The target is a CENP-V/GFA domain-containing protein from Letharia.

Target sequence: MPPPTTITGGCLCGAIRYELNLGGPSGWPPKTHTCQCTQCRKRSGALLTAWIDTAPSRLLWSSPAVPAKTASPADLPAFAEYSASPGRHRGFCATCGSPLTWRSEGSAGELEVATGSVDGEVLGGEAGAALGRASAGHYWCGNRIEGVTDLEAGRRFEAGEGSGEVGGGGRG

Starting nanobody, numbered sequentially along the chain: QVQLQESGGGLVQAGGSLRLSCAASGNLTINAIFGWYRQAPGKEREFVAGIYLTRAKYADSVKGRFTISRDNAKNTVYLQMNSLKPEDTAVYYCAAYEPTTMEAYWGQGTQVTVSS

Predicted starting complex, target first:
């Protein structure tokens, strides 16, 4: 099968939809990571969160009541952001609560999209394994829950990007 | 079942004001998301304003001149259009999205004509 060139997703209630353009077959798979910092846990309710590393320019957003696609999710009435720390914004659907994005004002060309917001038919196929591998590593492993959130293979970092790497797992 | 009925369109001089109404009938919940869209001759339909509960969003071309509001008791959404320009001439459509059923609804449109 040819590699996908787009990934579709959205919130639980359908009010926010997106299409992630991978820029051709060479863009598959996108880089992904996991995070288990306190903010990610409290915002999502999950012990381990997964993210697709991408850019705002790769995304087109829509809603069933907004037929034209937009480059900015802020144009959609249901899209809201919460800032737990200055200059960092967590996007979500204000209607159903679904977490969707993370971004930093200091990195305007970068955007993280919650992997769990990808459509189930995409995640259920061959693409799901590639999207779940955390090719960019596991972050905030200083918060790991031993035997629970430390079972996946890959590089592990004590805290955020640029932090010290911790002992890797062959638990893979 | 759900029907949207626009009213309030018409002919107005540049600099004038109009207020559009969109009355919704049928089973919409308080979580319905409403929007106003417009289509000028020869152009694609474009977003004007949207509202979810008290959250309002506006296209840049209308910010500061148009105000969307919602009366939940009347199940009606309004678009107050001030400082109208000839470029605002279009058919204005009301739309609603109901998250519980995942259904979108559109009104038939109302003409707004701004003469110079």
């Amino acid at each position: 099968m040819p590699p996908p060139t787009t990934i579709t997703g959205g919130c639980l209630c359908g009010a926010i939809r997106y299409e992630l353009n991978l820029g051709g077959p060479s863009g598959w798979p996108p880089k992904t990571h996991t995070c288990q910092c306190t903010q990610c846990r409290k915002r999502s309710g999950a012990l381990l969160t997964a993210w697709i590393d991408t850019a705002p320019s790769r995304l087109l957003w829509s809603s069933p009541a907004v037929p034209a696609k937009t480059a900015s999710p802020a144009d959609l009435p249901a899209f809201a952001e919460y800032s737990a720390s200055p200059g960092r914004h967590r996007g979500f659907c204000a209607t159903c609560g679904s977490p969707l994005t993370w971004r930093s004002e200091g990195s305007a060309g970068e955007l993280e999209v919650a992997t769990g917001s990808v459509d189930g038919e995409v995640l259920g196929g061959e693409a799901g394994a590639a999207l779940g591998r955390a090719s960019a590593g596991h972050y905030w492993c200083g918060n790991r829950i031993e035997g629970v959130t430390d079972l996946e293979a890959g590089r592990r970092f004590e805290a955020g990007e640029g932090s010290g790497e911790v002992g890797g797992g062959g638990r893979g | 079942q759900v029907q949207l009925q626009e009213s309030g369109g018409g002919l107005v001089q540049a600099g004038g004001s109009l207020r559009l109404s969109c009355a919704a009938s049928g089973n919409l919940t308080i979580n319905a998301i409403f929007g106003w869209y417009r289509q000028a001759p020869g152009k694609e339909r474009e977003f004007v304003a949207g509202i979810y509960l008290t959250r309002a969003k506006y296209a840049d071309s209308v910010k500061g001149r148009f105000t969307i509001s919602r009366d939940n008791a009347k199940n009606t959404v309004y678009l107050q259009m001030n400082s109208l320009k000839p470029e605002d001439t279009a058919v204005y459509y009301c739309a609603a999205y109901e998250p519980t059923t995942m259904e979108a609804y559109w009104g038939q449109g109302t003409q707004v004509t701004v003469s110079s």

All structures and changes in binding described here are computed predictions, not measurements.

## Variant 1

The starting nanobody, our first baseline, takes three mutations: N to S at position 31 and I to Y at position 33 in CDR1, and M to R at position 102 in CDR3. Together they are predicted to weaken binding. In the baseline, I33 rests on target P77, M102 lies against target C13, and N31 only grazes target T95. The variant has no reliable placement, so we cannot tell which change is responsible. The baseline stays.

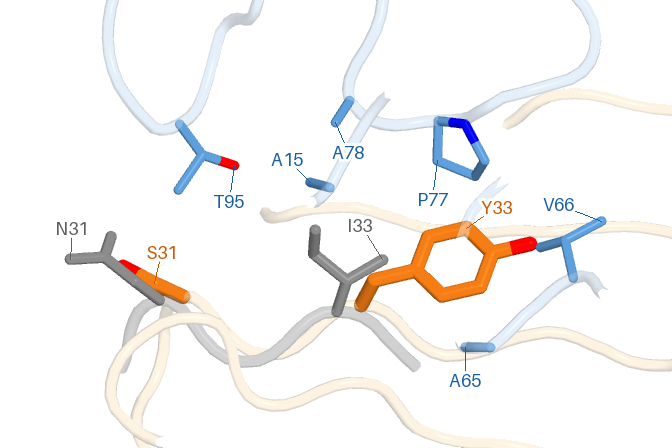
Binder positions 33 (I to Y) and 31 (N to S) near target P77 and T95, with old side chains gray, new ones orange and target residues blue. These views use one predicted model apiece and draw its polar contacts as dashes; the text follows the consensus of the predictions, so the two can differ.

## Variant 2

Changing A to V at position 95 and Y to L at position 97, both in CDR3, is predicted to weaken binding. The binder's A95 hardly reaches target A65, but Y97 hydrogen-bonds to the backbone of target C13 and packs against G14, A15 and P64. Leucine has neither a ring nor a hydroxyl, which may explain why no dependable complex emerges. Neither mutation is kept.

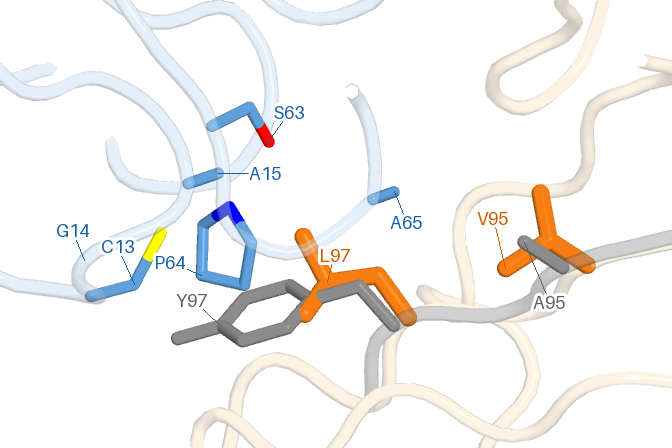
Y to L at position 97 and A to V at position 95, with target C13, G14, A15, P64 and A65.

## Variant 3

This variant combines I to S at position 33, A to F at position 95 and M to K at position 102. Predicted binding weakens, and the set is dropped. Serine and lysine bring polar groups to hydrophobic contacts with target P77 and C13, while phenylalanine needs far more room than alanine. Any of these could matter, but the pose is too uncertain to say.

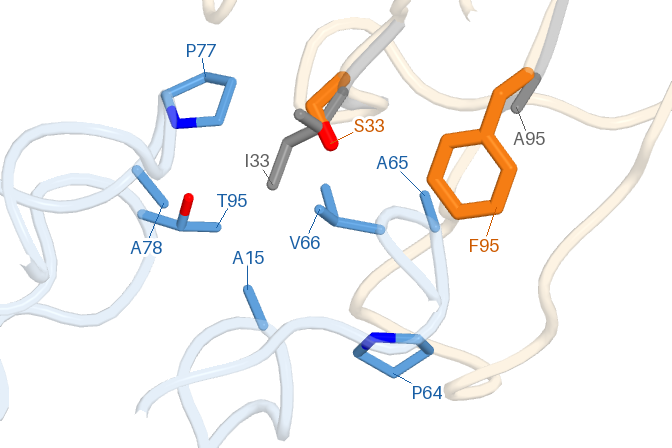
I to S at position 33 and A to F at position 95, overlaid on the baseline pose near target A65 and P77.

## Variant 4

G to E at position 50 and R to Q at position 55, in CDR2, accompany Y to R at position 97. The combination is predicted to weaken binding. Glutamate puts a charge where glycine just brushes target P77, glutamine shortens a side chain lying on target A80, and arginine replaces the ring beside target G14 and A15. With no trustworthy pose, these effects cannot be separated. The baseline is unchanged.

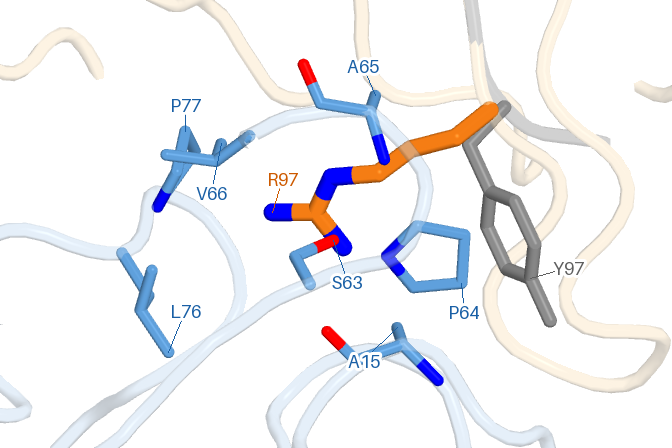
Y to R at position 97, overlaid on the baseline pose near target A15, S63 and P64.

## Variant 5

Two CDR2 mutations, Y to Q at position 52 and K to Y at position 57, are predicted to weaken binding. Baseline Y52 covers target P77, A94 and T95, and K57 hydrogen-bonds to the backbone of target A74, L76 and F79. A lysine's ammonium group can serve several backbone carbonyls at once, which tyrosine cannot match. That loss plausibly contributes, although the variant's placement is unresolved. Both are discarded.

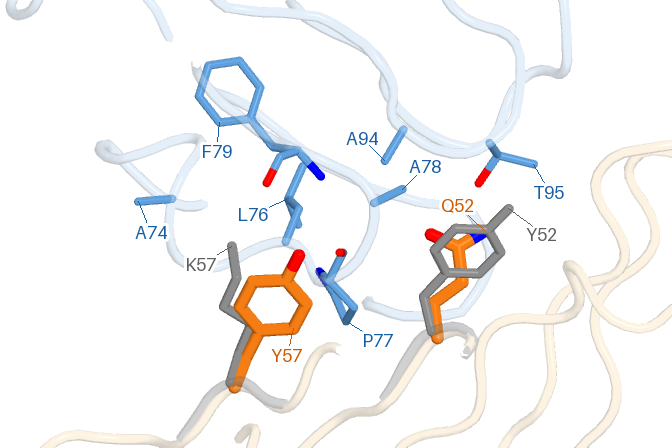
K to Y at position 57 and Y to Q at position 52, overlaid on the baseline pose with target A74, L76, P77, F79 and A94.

## Variant 6

Next come G to S at position 50, Y to L at position 52 and M to R at position 102. They are predicted to strengthen binding greatly, and this variant becomes the baseline.

S50 now packs against target P77, which glycine hardly reached. L52 gives up that proline, retains target A94 and T95, and adds A78, a small nonpolar surface suited to an aliphatic side chain. R102 trades methionine's packing on target C13 for a hydrogen bond to the backbone of L12. Nearby, target A65 gains contact with binder A104 and loses its packing with Y37. The gain belongs to the whole set, and since R102 also appears in variant 1, it evidently does not guarantee one.

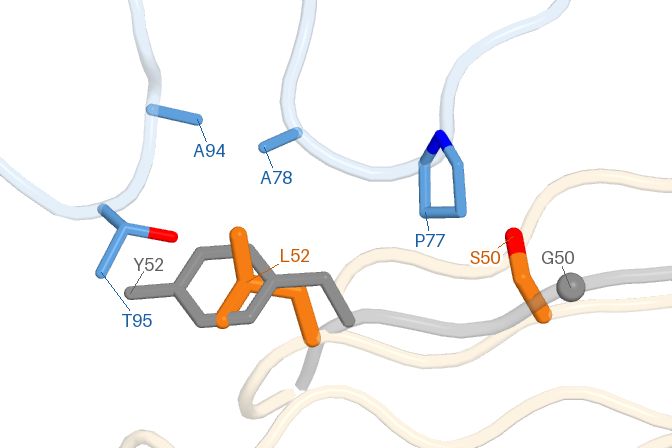
Y to L at position 52 and G to S at position 50, with target P77, A78, A94 and T95.

## Variant 7

In CDR3, we change Y to K at position 97 and R to Y at position 102. A large weakening of binding is predicted. Both original residues hydrogen-bond to one target loop, Y97 at C13 and R102 at L12. Altering them together may loosen the hold on that loop, though there is no credible pose to confirm it. We keep variant 6.

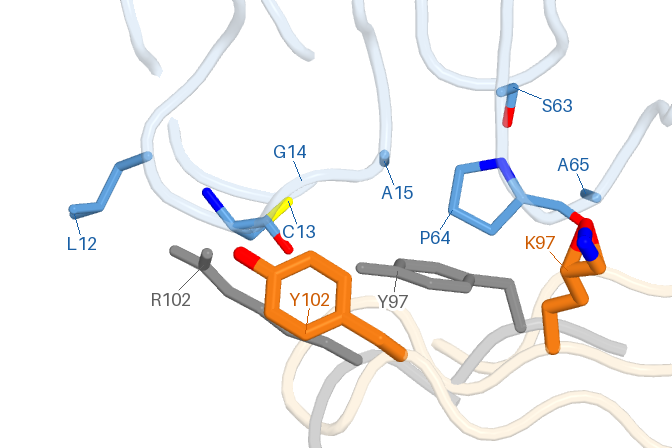
Y to K at position 97 and R to Y at position 102, with target L12, C13, G14, A15 and P64.

## Variant 8

With S to N at position 50 and K to S at position 57, binding is predicted to weaken sharply. Both baseline residues touch target P77. Asparagine may crowd it, and serine is probably too short to reach the target backbone at A74, L76 and F79 as lysine does. The complex cannot be placed reliably, and the pair is dropped.

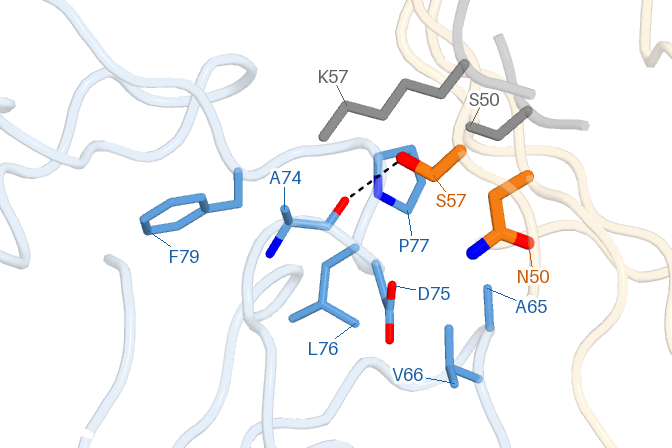
K to S at position 57 and S to N at position 50, with target A74, L76, P77 and F79.

## Variant 9

Y to W at position 97 and R to K at position 102 are predicted to weaken binding substantially. Aromatic character and positive charge are preserved, but geometry is not. Tryptophan is wider and lacks the hydroxyl, while lysine is shorter than arginine, so the bonds to target C13 and L12 may be out of reach. Without a clear pose this remains an inference. The baseline stands.

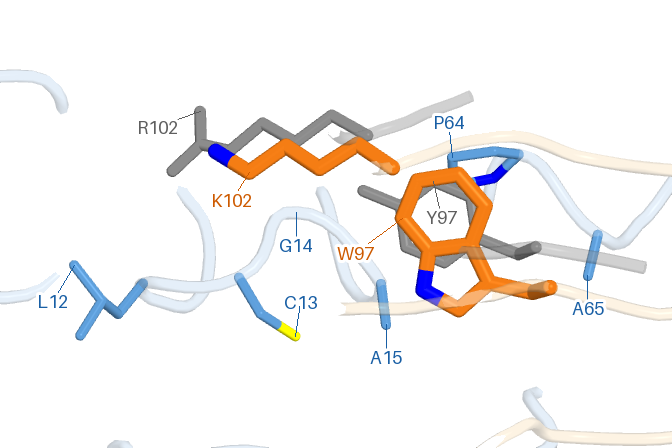
Y to W at position 97 and R to K at position 102, with target L12, C13, G14 and P64.

## Variant 10

Here the mutations are Y to L at position 97 and P to V at position 99. Predicted binding is much weaker, so neither is retained. Besides removing the tyrosine again, the variant replaces a proline that sits against target C13 and T95. Valine is also hydrophobic but restrains the backbone less, so CDR3 may lose its shape. No well-defined complex is obtained.

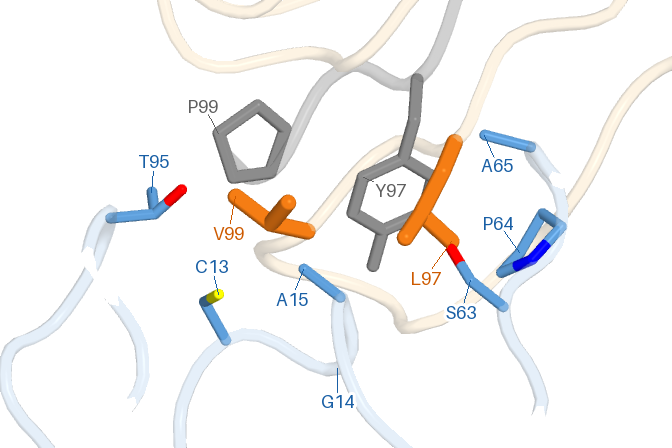
Y to L at position 97 and P to V at position 99, with target C13, G14, P64 and T95.

## Variant 11

Introducing L to W at position 52 and P to F at position 99 is predicted to weaken binding markedly. Baseline L52 and P99 both meet target T95, with L52 also covering A78 and A94. Two large rings may overfill this shared region, although the new arrangement is too uncertain to establish a clash. Variant 6 remains the baseline.

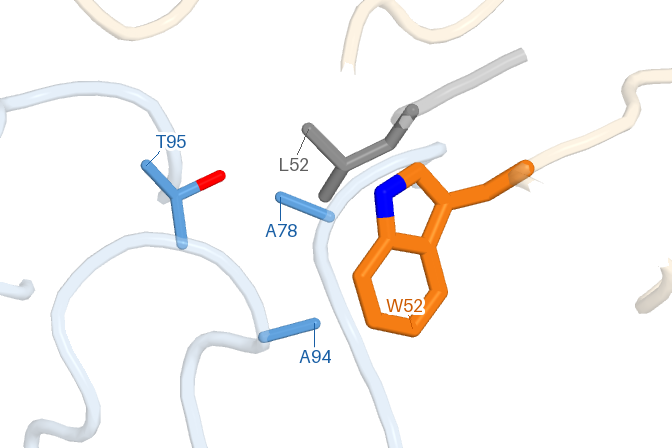
L to W at position 52, with target A78, A94 and T95.

## Variant 12

In CDR1, A to S at position 32 is paired with I to Y at position 33. The pair is predicted to strengthen binding greatly and is carried forward.

Position 32 makes no lasting target contact before or after. Y33 keeps isoleucine's contact with target P77, extends to A15 and hydrogen-bonds to the backbone of P64. Binder A95 also settles against target A65. A long ring with a polar tip seems well suited to spanning these target loops, though S32 could help indirectly. The same tyrosine is present in variant 1, so its value probably depends on the residues around it.

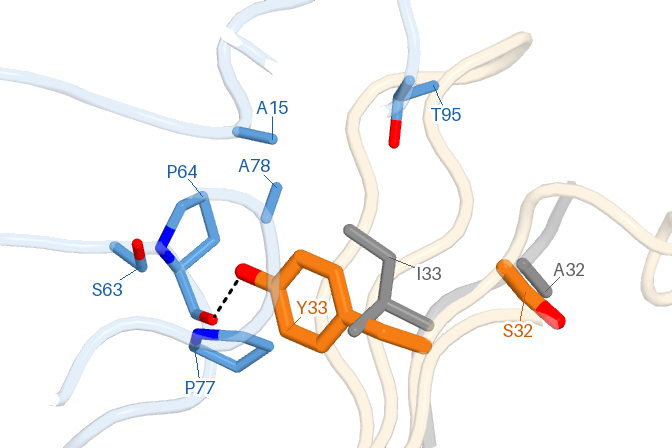
I to Y at position 33 and A to S at position 32, with target A15, P64 and P77.

## Variant 13

The new baseline receives N to T at position 31 and Y to R at position 97, which are predicted to weaken binding severely. N31 is only marginally in touch with target T95, so suspicion falls on position 97. Arginine can donate hydrogen bonds, but may not reproduce the ring's fit against target G14, A15 and P64. The pose is unresolved, and both mutations are dropped.

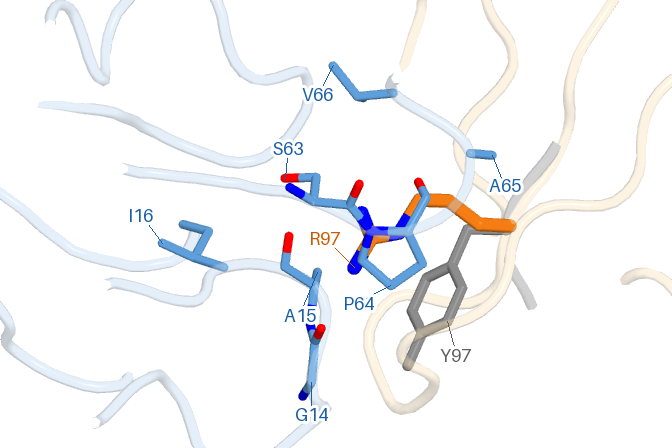
Y to R at position 97, overlaid on the baseline pose with target G14, A15 and P64.

## Variant 14

Y to F at position 33, together with Y to K at position 105 in CDR3, is predicted to weaken binding. F33 still packs on target P77, but the backbone bond to P64 and the contact with A15 disappear. Position 105 only skims target A65 with either residue. This points to the hydroxyl of Y33 as useful, although an effect of the lysine is not excluded. We stay with variant 12.

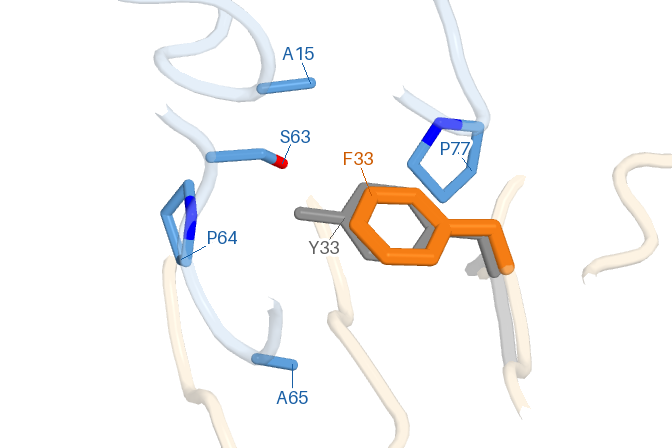
Y to F at position 33, with target A15, P64 and P77.

## Variant 15

Y to I at position 33 and L to Y at position 52 restore two starting residues. Binding is predicted to weaken considerably, and the baseline holds. Isoleucine cannot supply the hydrogen bond to target P64, and tyrosine replaces the compact leucine on target A78 and A94. The starting design accommodates both residues, yet this variant finds no reliable pose, again suggesting that neighbouring residues matter.

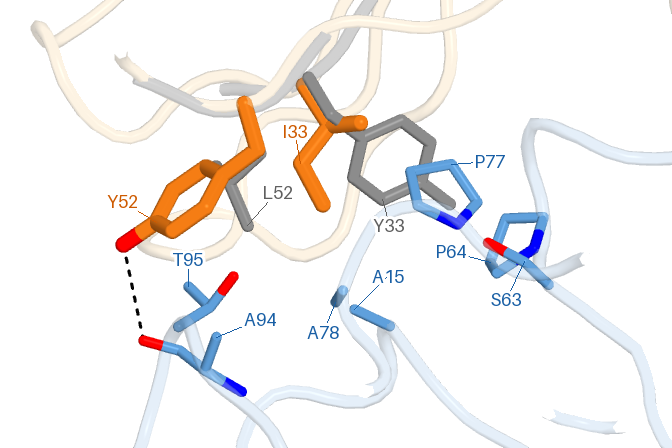
Y to I at position 33 and L to Y at position 52, with target P64, P77, A78 and A94.

## Variant 16

For L to K at position 52 with Y to K at position 105, the prediction is much weaker binding. The methyl groups of target A78 and A94 offer a charge little compensation for leaving water. Variant 14 retains a pose with K105, whereas this one does not, making K52 the likelier cause. Neither mutation is adopted.

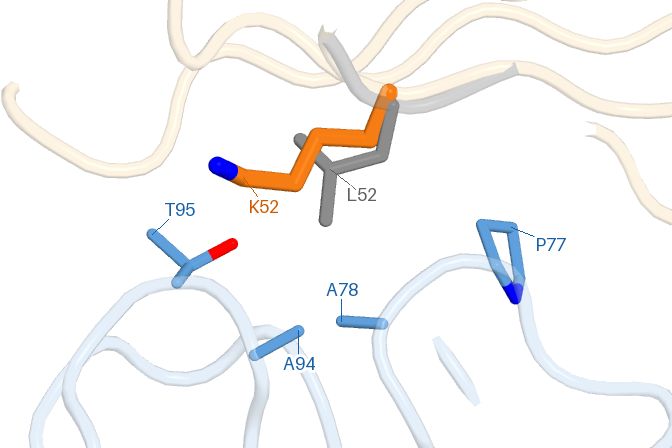
L to K at position 52, overlaid on the baseline pose with target A78, A94 and T95.

## Variant 17

N to A at position 31 in CDR1 and A to T at position 56 in CDR2 are predicted to strengthen binding, giving a new baseline. Position 31 still only grazes target T95, and position 56 makes no steady contact, so their own contacts do not explain the gain.

The changes appear elsewhere. Y33 leaves target A15 and the P64 backbone, hydrogen-bonds to S63 and the backbone of A65, and packs on A65. Binder Y37 loses contact with target V66. The mutations may act by subtly repositioning the binder's loops.

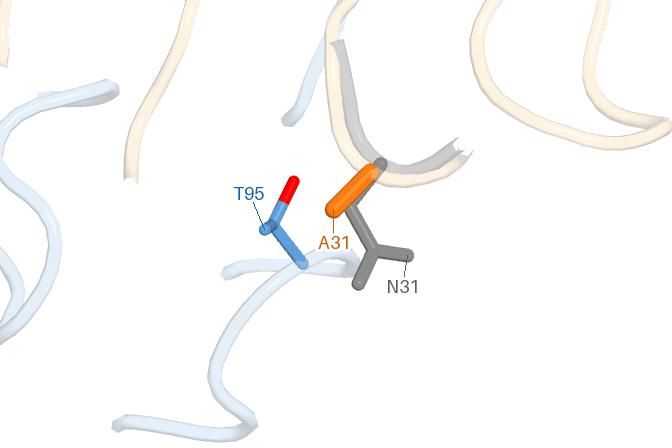
N to A at position 31, with target T95.

## Variant 18

Combining S to P at position 50, A to G at position 96 and Y to S at position 97 is predicted to weaken binding greatly. Proline constrains the binder's backbone beside target P77, glycine adds flexibility near target A65, and serine removes the ring lying on target G14, A15 and P64. No dependable pose remains to distinguish these effects, and the set is discarded.

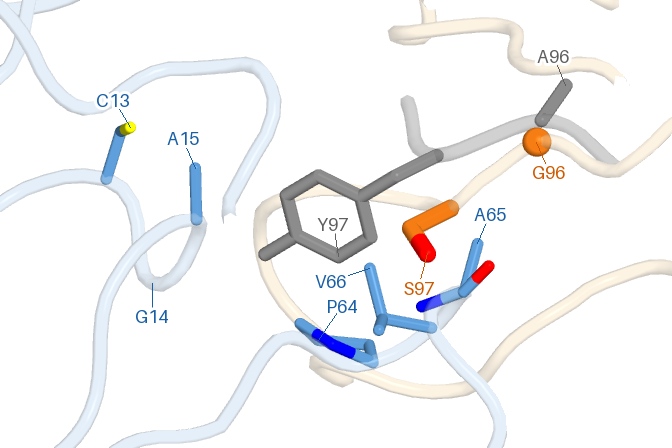
Y to S at position 97 and A to G at position 96, overlaid on the baseline pose with target C13, G14, P64 and A65.

## The resulting design

Variant 17 is the best overall, with a confidently modelled interface and much stronger predicted binding than the start. It carries A31, S32, Y33, S50, L52, T56 and R102.

Final sequence: QVQLQESGGGLVQAGGSLRLSCAASGNLTIASYFGWYRQAPGKEREFVASILLTRTKYADSVKGRFTISRDNAKNTVYLQMNSLKPEDTAVYYCAAYEPTTREAYWGQGTQVTVSS

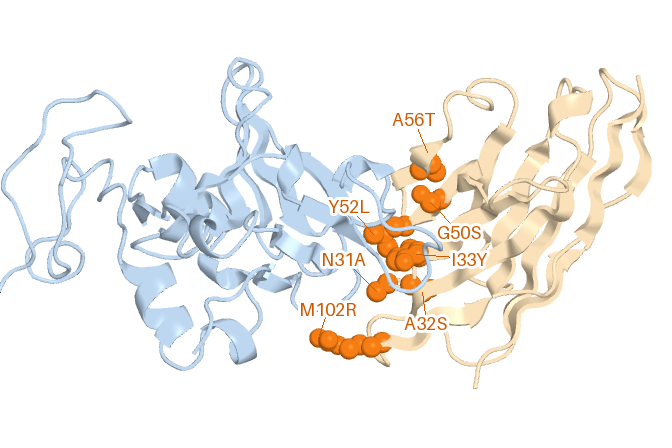
The final complex, with the target pale blue, the binder pale orange and side chains that differ from the start shown as orange spheres.

## What the predictions favor

This target offers mostly loops, with exposed backbone and small nonpolar side chains. The predictions favor binder residues that pack on these surfaces while reaching the backbone with a polar tip. Y97 does so at target C13, G14, A15 and P64, and K57 across target A74 to F79. Y33 links target P77 to S63 and A65, while R102 reaches the backbone of target L12.

Compact residues suit the spaces between: S50 on target P77, L52 on target A78 and A94, and P99 on target C13 and T95. Binder R55 adds packing on target A94, while A104 and the framework residues Y37, R45 and W106 cover target P64, A65 and P67.

The predictions argue against replacing Y97 or K57, since every variant that does so fares worse. They also discourage removing the hydroxyl of Y33, putting a charge or a large ring at position 52, and exchanging P99. Because every mutation is tested alongside others, these preferences are best supported in the combination found here.